# Fitting a nanobody to pyridoxamine 5'-phosphate oxidase

A surface that mixes hydrophobic and charged side chains poses a chemical problem: a binder gains by covering the former, but pays for stripping water from the latter. The target here, pyridoxamine 5'-phosphate oxidase from Carnobacteriaceae, presented such a surface, with valines beside glutamate, histidine and arginine on its strands.

Target sequence: MNLIETYNGILNENNYLALATSVEGEANVRVVNYYENPAVPGILYIRTKNDKQKVVEFTANPVVAFATIIKSKYEYIRVQNAVIERCMEPLSEEIKLAFTKREPNFSEKNEGTVFFAIHFQSVSVTINPTSPALTVKF

Starting nanobody: QVQLVESGGGLVQAGGSLRLSCAASGITVSTSTMAWYRQDPGKQRALVARILRLDLTRYDDSVKGRFTISRDNAKNTVHLQMNSLKPEDTAVYYCNAENQALFSEYWGQGTQVTVSS

This is the structural model for those sequences.
């Protein structure tokens, strides 16, 4: 089994992840769309409106965790201790490619929209409920 | 208020090593994203290495395996260990700090690295 191919397959099959935050011991979670540039492993991108709550939480504590939403039977990715950062604007070509991969008409010119990069160096891959999770490192 | 002071640059022969240091004041290295950029004449500054919270690091492909970014939180200092230097590594190197809470970015004055063949 090629773990990198399995990881990429799960990411390509999914559009959403559950993104967990924690501020002063209080946990929160929401589902977000994610985007990736396969040439830049270990980063997922999201965008959001200038939403006070989630943007405030990212700023207060950028250490986050996430899991992809299960689409295939029992397969998902989970990441602990990821770091989220606001992307500088104008977006680099590398970041734009992540969005245009899924949205060919993507334009970063949307009032009130901010962009974040979620950085991680390893992921936990679950293939079925009875086997231990496998680690992919980047 | 925020001050980043680079040191450790200089002239070195190819195959040699240098250790760049960035002493920070007015910003906390342990909770900031710190980076080293390089600038070639007539070009935009290009990322060399970044260190994020939890010591997550990212490197430009041209320096992977040769350069190491690290930080000393007690001294509020960031380092770039540059090994196996090549003439292509010749550039001005800048320390960079990002404050995510203020959406602000700070730069040092730069330190020249010159690698002779």
């Amino acid at each position: 089994m090629n773990l990198i191919e399995t990881y990429n397959g799960i990411l390509n099959e999914n559009n959403y992840l559950a993104l967990a935050t924690s501020v002063e011991g209080e946990a929160n979670v929401r589902v977000v769309n994610y985007y990736e540039n396969p040439a830049v492993p270990g980063i997922l991108y999201i965008r959001t409106k200038n939403d006070k709550q989630k943007v405030v939480e990212f700023t207060a504590n950028p250490v986050v965790a996430f899991a992809t939403i299960i689409k295939s039977k029992y397969e998902y990715i989970r990441v602990q201790n990821a770091v989220i950062e606001r992307c500088m604007e104008p977006l680099s070509e590398e970041i734009k490619l992540a969005f245009t991969k899924r949205e060919p008409n993507f334009s970063e010119k949307n009032e009130g929209t901010v962009f974040f990069a979620i950085h991680f160096q390893s992921v936990s891959v679950t293939i079925n409920p009875t086997s231990p999770a496998l680690t992919v490192k980047f | 208020q925020v001050q980043l002071v680079e040191s450790g640059g200089g002239l070195v022969q190819a195959g040699g090593s240098l250790r760049l240091s960035c002493a920070a004041s007015g910003i906390t290295v342990s909770t900031s994203t710190m980076a080293w950029y390089r600038q070639d004449p007539g070009k935009q500054r290009a990322l060399v290495a970044r260190i994020l919270r939890l010591d997550l690091t990212r490197y430009d492909d041209s320096v992977k395996g040769r350069f190491t970014i690290s930080r000393d939180n007690a001294k509020n200092t960031v380092h770039l260990q540059m090994n196996s230097l090549k003439p292509e590594d010749t550039a001005v190197y800048y320390c960079n700090a990002e404050n995510q809470a203020l959406f602000s970015e700070y730069w040092g004055q730069g330190t020249q690295v010159t690698v002779s063949s």

Numbering runs sequentially along each chain, without an antibody scheme. All structures and outcomes reflect a computed view of the interface, and none was measured at the bench. Each round made substitutions in the template, the best nanobody so far, and was judged against it.

## Round 1: L56I+R58N

In the binder's CDR2 loop, L56 lay against target V83, H119 and Q121, while R58 touched target I43 and hydrogen-bonded to the P41 backbone. With L56I+R58N installed, the binder was predicted to be far inferior. It could not be placed reliably, and either substitution might have been responsible.

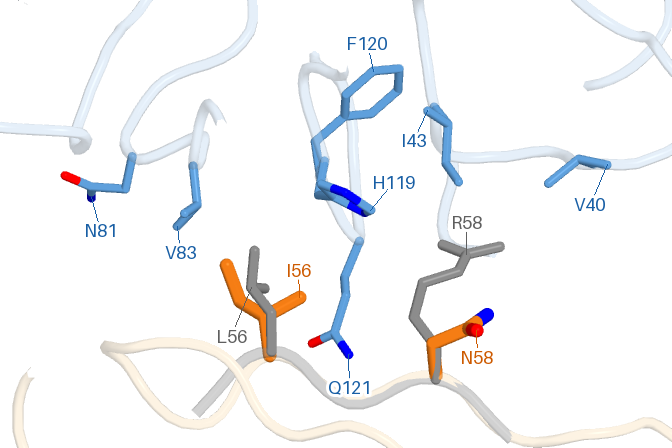
L56I+R58N overlaid on the template's pose, with old side chains gray, new ones orange and target residues, including I43, V83 and H119, blue. Only one of the repeated predictions is pictured each time, with dashes for its possible hydrogen bonds; the text follows the consensus of the predictions, so the two can differ.

## Round 2: L56I

L56I alone changed the branching of the side chain on target V83, H119 and Q121. Predicted binding held, and the template was retained. Isoleucine kept the same partners, which pointed to R58N as the likely source of the first round's loss.

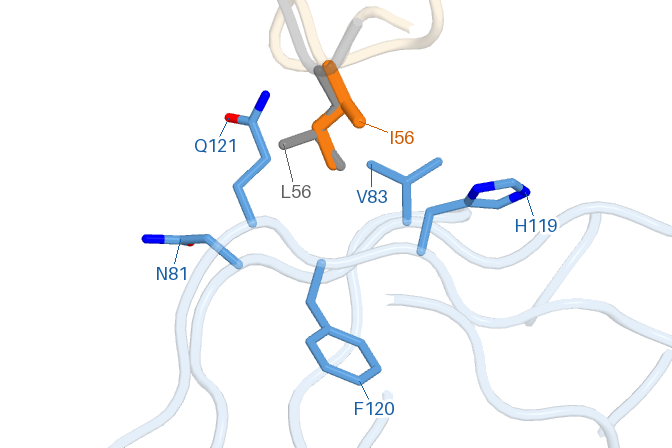
L56I beside target V83, H119 and Q121.

## Round 3: R53D+L54M

Also in CDR2, R53 rested on target P62 and V83, and L54 on target V63, N81 and V83. The computed effect of R53D+L54M was strongly unfavorable. No dependable pose emerged. A carboxylate may have suited this hydrophobic patch poorly, though methionine's share was unknown.

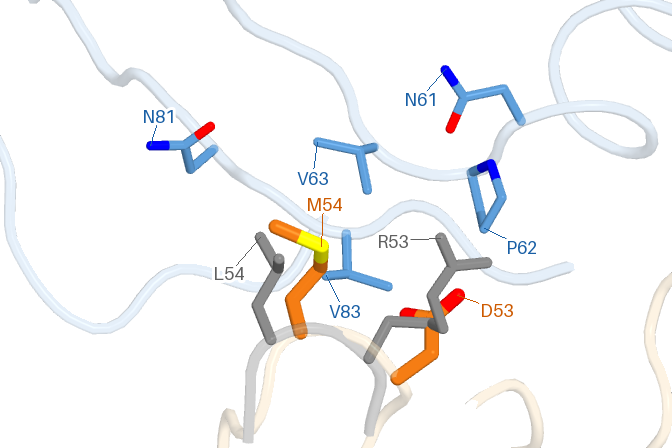
R53D+L54M overlaid on the template's pose near target P62, V63 and V83.

## Round 4: R50H+L52I

Binder R50 formed a salt bridge with target E85, and L52 contacted target V83, E85 and H119. When R50H+L52I was introduced, modelled binding weakened. The variant's placement was uncertain. Shorter, mostly neutral histidine would struggle to keep the bridge, but altered packing at 52 could also have mattered.

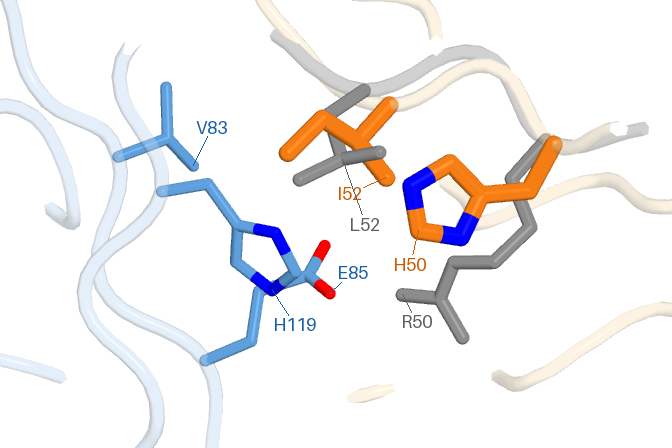
R50H+L52I with target V83, E85 and H119.

## Round 5: L54S+R58F

L54S+R58F replaced the leucine covering target V63, N81 and V83 and the arginine reaching target P41 and I43. Expected affinity sank far below the template's, with no convincing binding arrangement. Serine offers little hydrophobic surface and a phenyl ring cannot donate arginine's hydrogen bonds, so both were plausible causes.

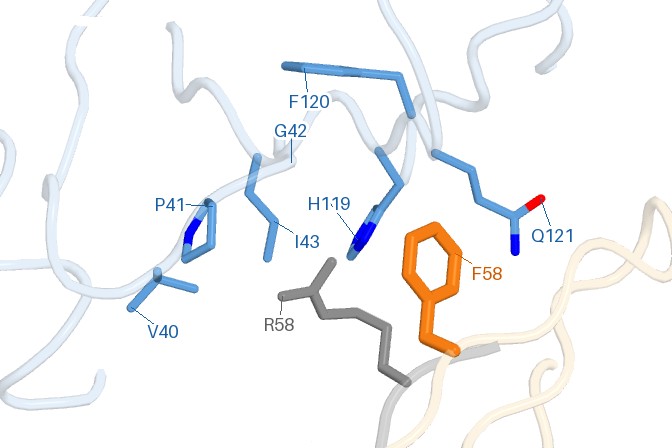
R58F near target P41, G42 and I43.

## Round 6: T33S+R53L

T33, in CDR1, hydrogen-bonded to and pressed against target E85, while R53 lay on target P62 and V83. Relative to the template, T33S+R53L made a better predicted binder, and both substitutions were carried forward.

S33 kept the hydrogen bond, and L53 added target V63 to the existing contacts. Binder Q100 gained packing against target R86, while R50 lost its bridge to target E85. Leucine plausibly suited the proline and valines better than a charged residue did, but neither substitution was tested alone.

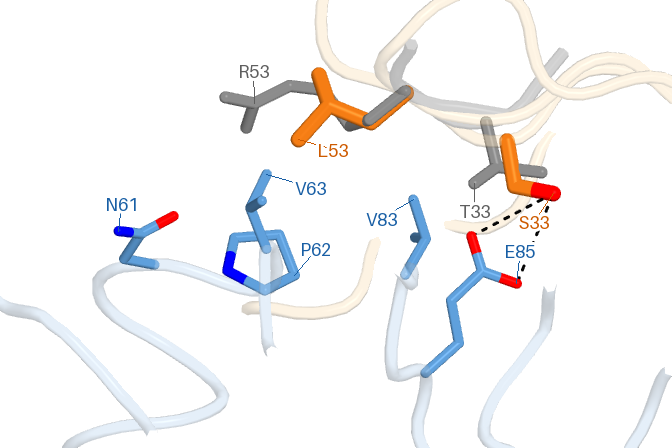
T33S+R53L with target P62, V63, V83 and E85.

## Round 7: T28L+R58V

T28 in CDR1 had no lasting target contact, whereas R58 now engaged target I43 and the G42 backbone. With T28L+R58V installed, the modelled binder was far inferior and lacked a reliable pose. Valine's short, nonpolar side chain at 58 seemed the likelier cause, although T28L could not be excluded.

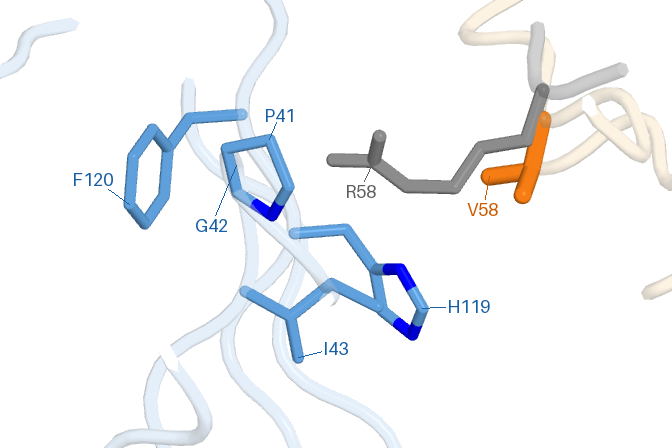
R58V beside target P41, G42 and I43.

## Round 8: L56Q

L56Q put an amide where leucine now touched target H119, F120 and Q121. Predicted binding worsened. Q56 hydrogen-bonded to the target N81 backbone and met V83 and Q121, but left H119 and F120, and binder Q100 lost its packing on target R86. The new hydrogen bond apparently did not repay the lost nonpolar contact.

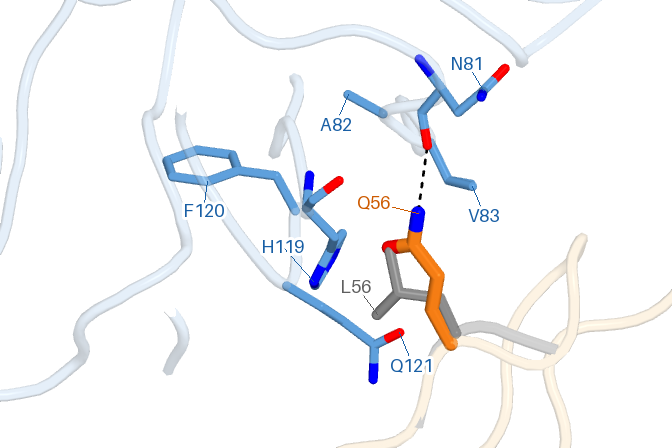
L56Q among target N81, V83, H119 and Q121.

## Round 9: L54F+R58T

L54F+R58T enlarged the residue on target V63, N81 and V83 and shortened the one reaching target G42 and I43. The computed effect was severely unfavorable, leaving no trustworthy pose. Crowding at 54 was possible, as was a cost for again removing R58.

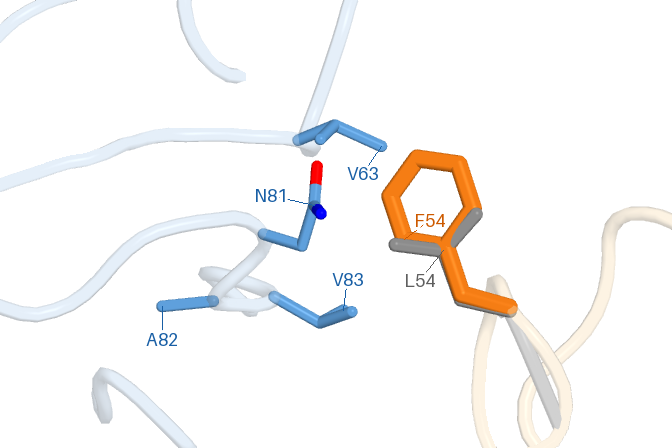
L54F overlaid on the template's pose near target V63, N81 and V83.

## Round 10: L56I+N99D

L56 sat against target H119, F120 and Q121, and N99 in CDR3 had no stable partner on the target. When L56I+N99D was introduced, predicted binding improved, and the variant became the template.

I56 touched target V83, H119 and Q121, while D99 still made no steady contact. Binder R58 gained a salt bridge with E94 on a target helix, and L52 lost contact with target V83. The earlier neutrality of L56I hinted at an indirect role for N99D, but the background had since changed, so credit remained unassigned.

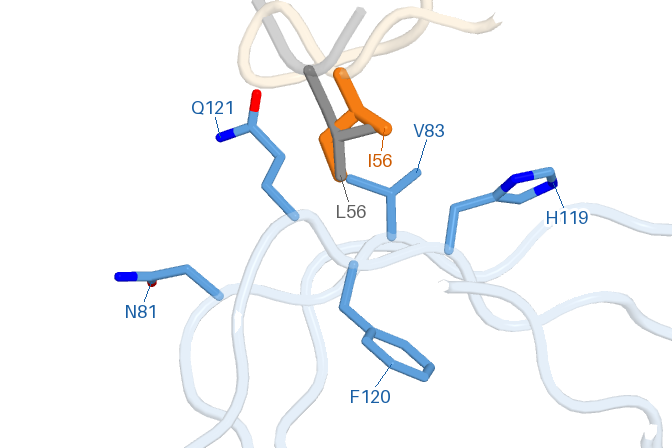
L56I against target V83, H119 and Q121.

## Round 11: I56V+F103Y

I56 contacted target V83, H119 and Q121, and F103 in CDR3 lay along target R86, C87 and M88. The I56V+F103Y variant's expected affinity fell below the template's.

V56 no longer reached target H119, and binder R58 lost its salt bridge. Y103 stayed on target R86 and M88 and hydrogen-bonded to the C87 and E89 backbones, apparently without offsetting those losses.

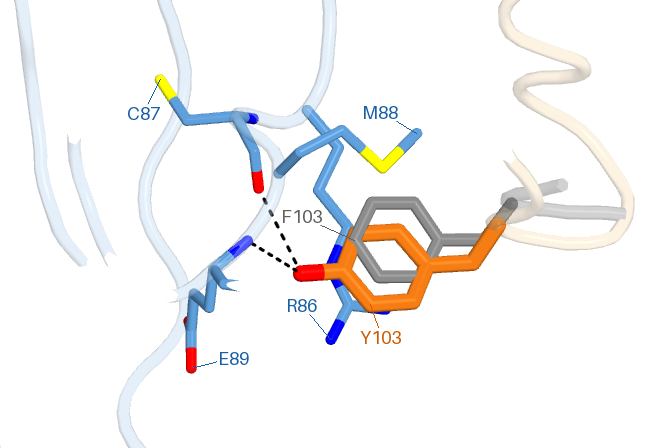
F103Y along target R86, C87, M88 and E89.

## Round 12: I56P

I56P placed proline at the position covering target V83, H119 and Q121. Relative to the template, it made a much poorer predicted binder, with no settled pose. Proline restricts the backbone and removes its amide hydrogen, so it may have distorted CDR2.

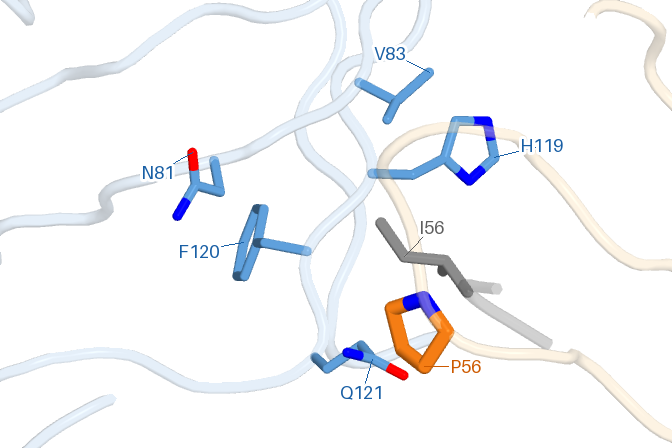
I56P overlaid on the template's pose near target V83, H119 and Q121.

## Round 13: S33E+L52R

Binder S33 only grazed target E85 in this template, and L52 leaned on target E85 and H119. With S33E+L52R installed, the binder was computed to be far inferior, and its position was unresolved. Glutamate could have repelled target E85, and arginine could have been too long for the space at 52.

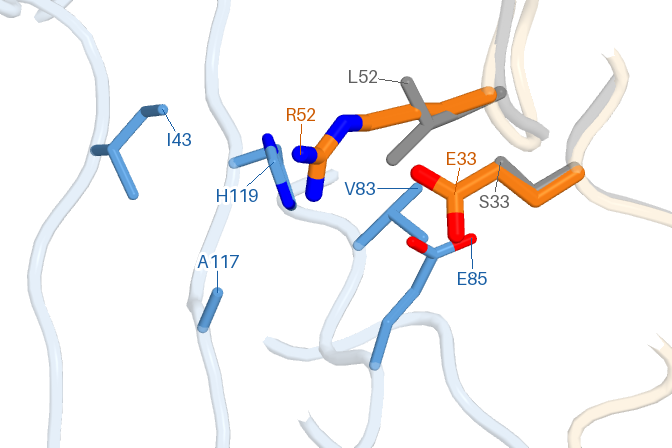
S33E+L52R overlaid on the template's pose near target V83, E85 and H119.

## Round 14: L52V

L52V shortened the side chain resting on target E85 and H119. Predicted binding improved, and V52 joined the template.

Valine kept both partners and recovered target V83, while the backbone of binder T57 gained a hydrogen bond to target Q121. A smaller residue thus touched more of the target, perhaps because it let CDR2 settle closer to the strands.

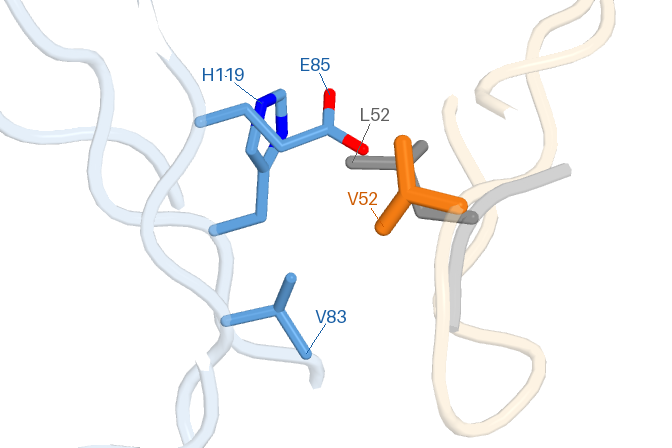
L52V with target V83, E85 and H119.

## Round 15: D55I+T57I

In CDR2, D55 just brushed target Q121, to which T57 hydrogen-bonded through its backbone. The modelled effect of D55I+T57I was strongly unfavorable.

I57 preserved that bond and I55 reached target V83, but binder L54 lost target V63, N81 and V83. New contacts from R58 to target G42 and from F103 to target E89 did not compensate. The added hydrophobic bulk may have displaced a leucine that already fitted well.

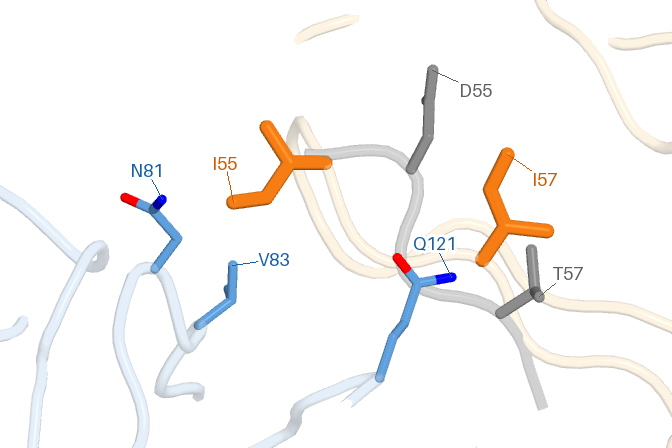
D55I+T57I near target N81, V83 and Q121.

## Round 16: L54W+Q100E

L54 covered target V63, N81 and V83, while Q100 in CDR3 lay against target E85 and R86 and hydrogen-bonded to the latter's backbone. When L54W+Q100E was introduced, predicted binding weakened greatly, and no credible pose remained. Tryptophan may have been too bulky, and glutamate would have replaced a hydrogen-bond donor with negative charge beside target E85.

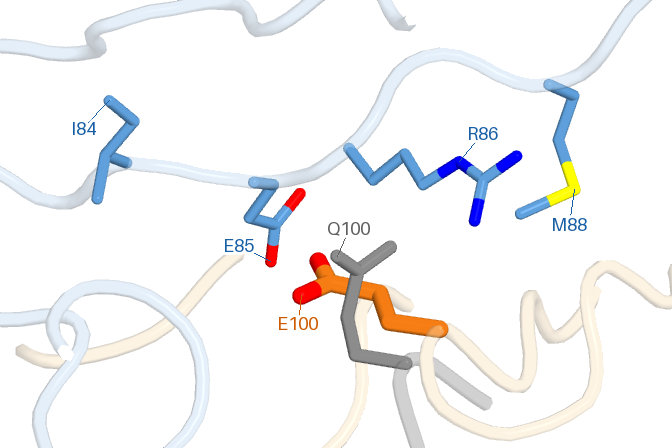
Q100E overlaid on the template's pose near target E85 and R86.

## Round 17: V52H+S104L

V52 fitted against target V83, E85 and H119, and S104 in CDR3 skimmed target M88. The V52H+S104L variant's expected affinity dropped far below the template's.

H52 hydrogen-bonded to target E85 and H119 but lost V83, and L104 remained marginal. Binder L53 gained contacts with target E85, while L54 lost target N81 and I56 lost target F120. Histidine may have shifted the loop at the expense of packing, though its effect was not isolated.

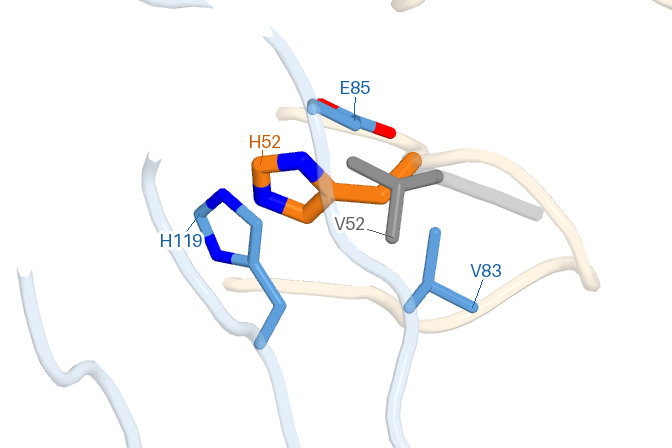
V52H beside target V83, E85 and H119.

## The final design

The best design came from round 14 and carried T33S+L52V+R53L+L56I+N99D. It was predicted to bind far better than the starting nanobody, with moderate confidence in the modelled interface.

Final sequence: QVQLVESGGGLVQAGGSLRLSCAASGITVSTSSMAWYRQDPGKQRALVARIVLLDITRYDDSVKGRFTISRDNAKNTVHLQMNSLKPEDTAVYYCNAEDQALFSEYWGQGTQVTVSS

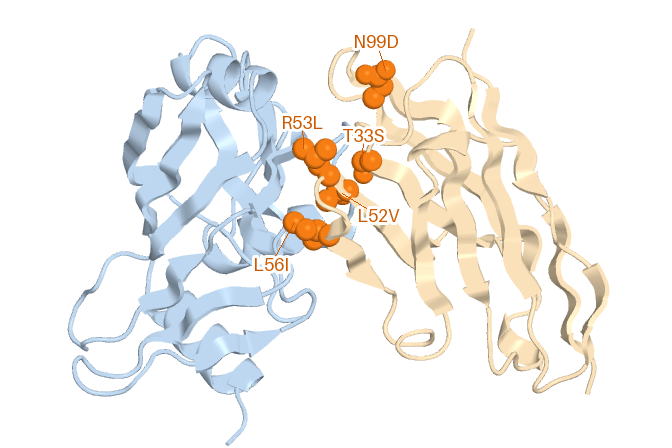
The final complex, with the target pale blue, the binder pale orange and side chains that differ from the start as orange spheres.

## What this target wants

The predictions favored modest aliphatic side chains in CDR2, gathered around target V83: valine at 52, leucines at 53 and 54, and isoleucine or leucine at 56. They also favored keeping binder R58, which ended in a salt bridge with target E94. Every variant replacing it fared far worse, although each carried a second substitution.

Near target E85, the preferred design used neutral hydrogen-bonding residues, S33 and Q100, while F103 laid an aromatic ring along target R86, C87 and M88. Binder E98 remained close to the like charge of target E85, and its replacement was untested.

The predictions argued directly against glutamine or proline at binder position 56. Less directly, paired substitutions warned against new acids at 33, 53 or 100, large polar residues at 52, aromatic bulk at 54 and isoleucines at 55 and 57. Extra hydrogen bonds brought no predicted benefit when CDR2 packing was lost along the way.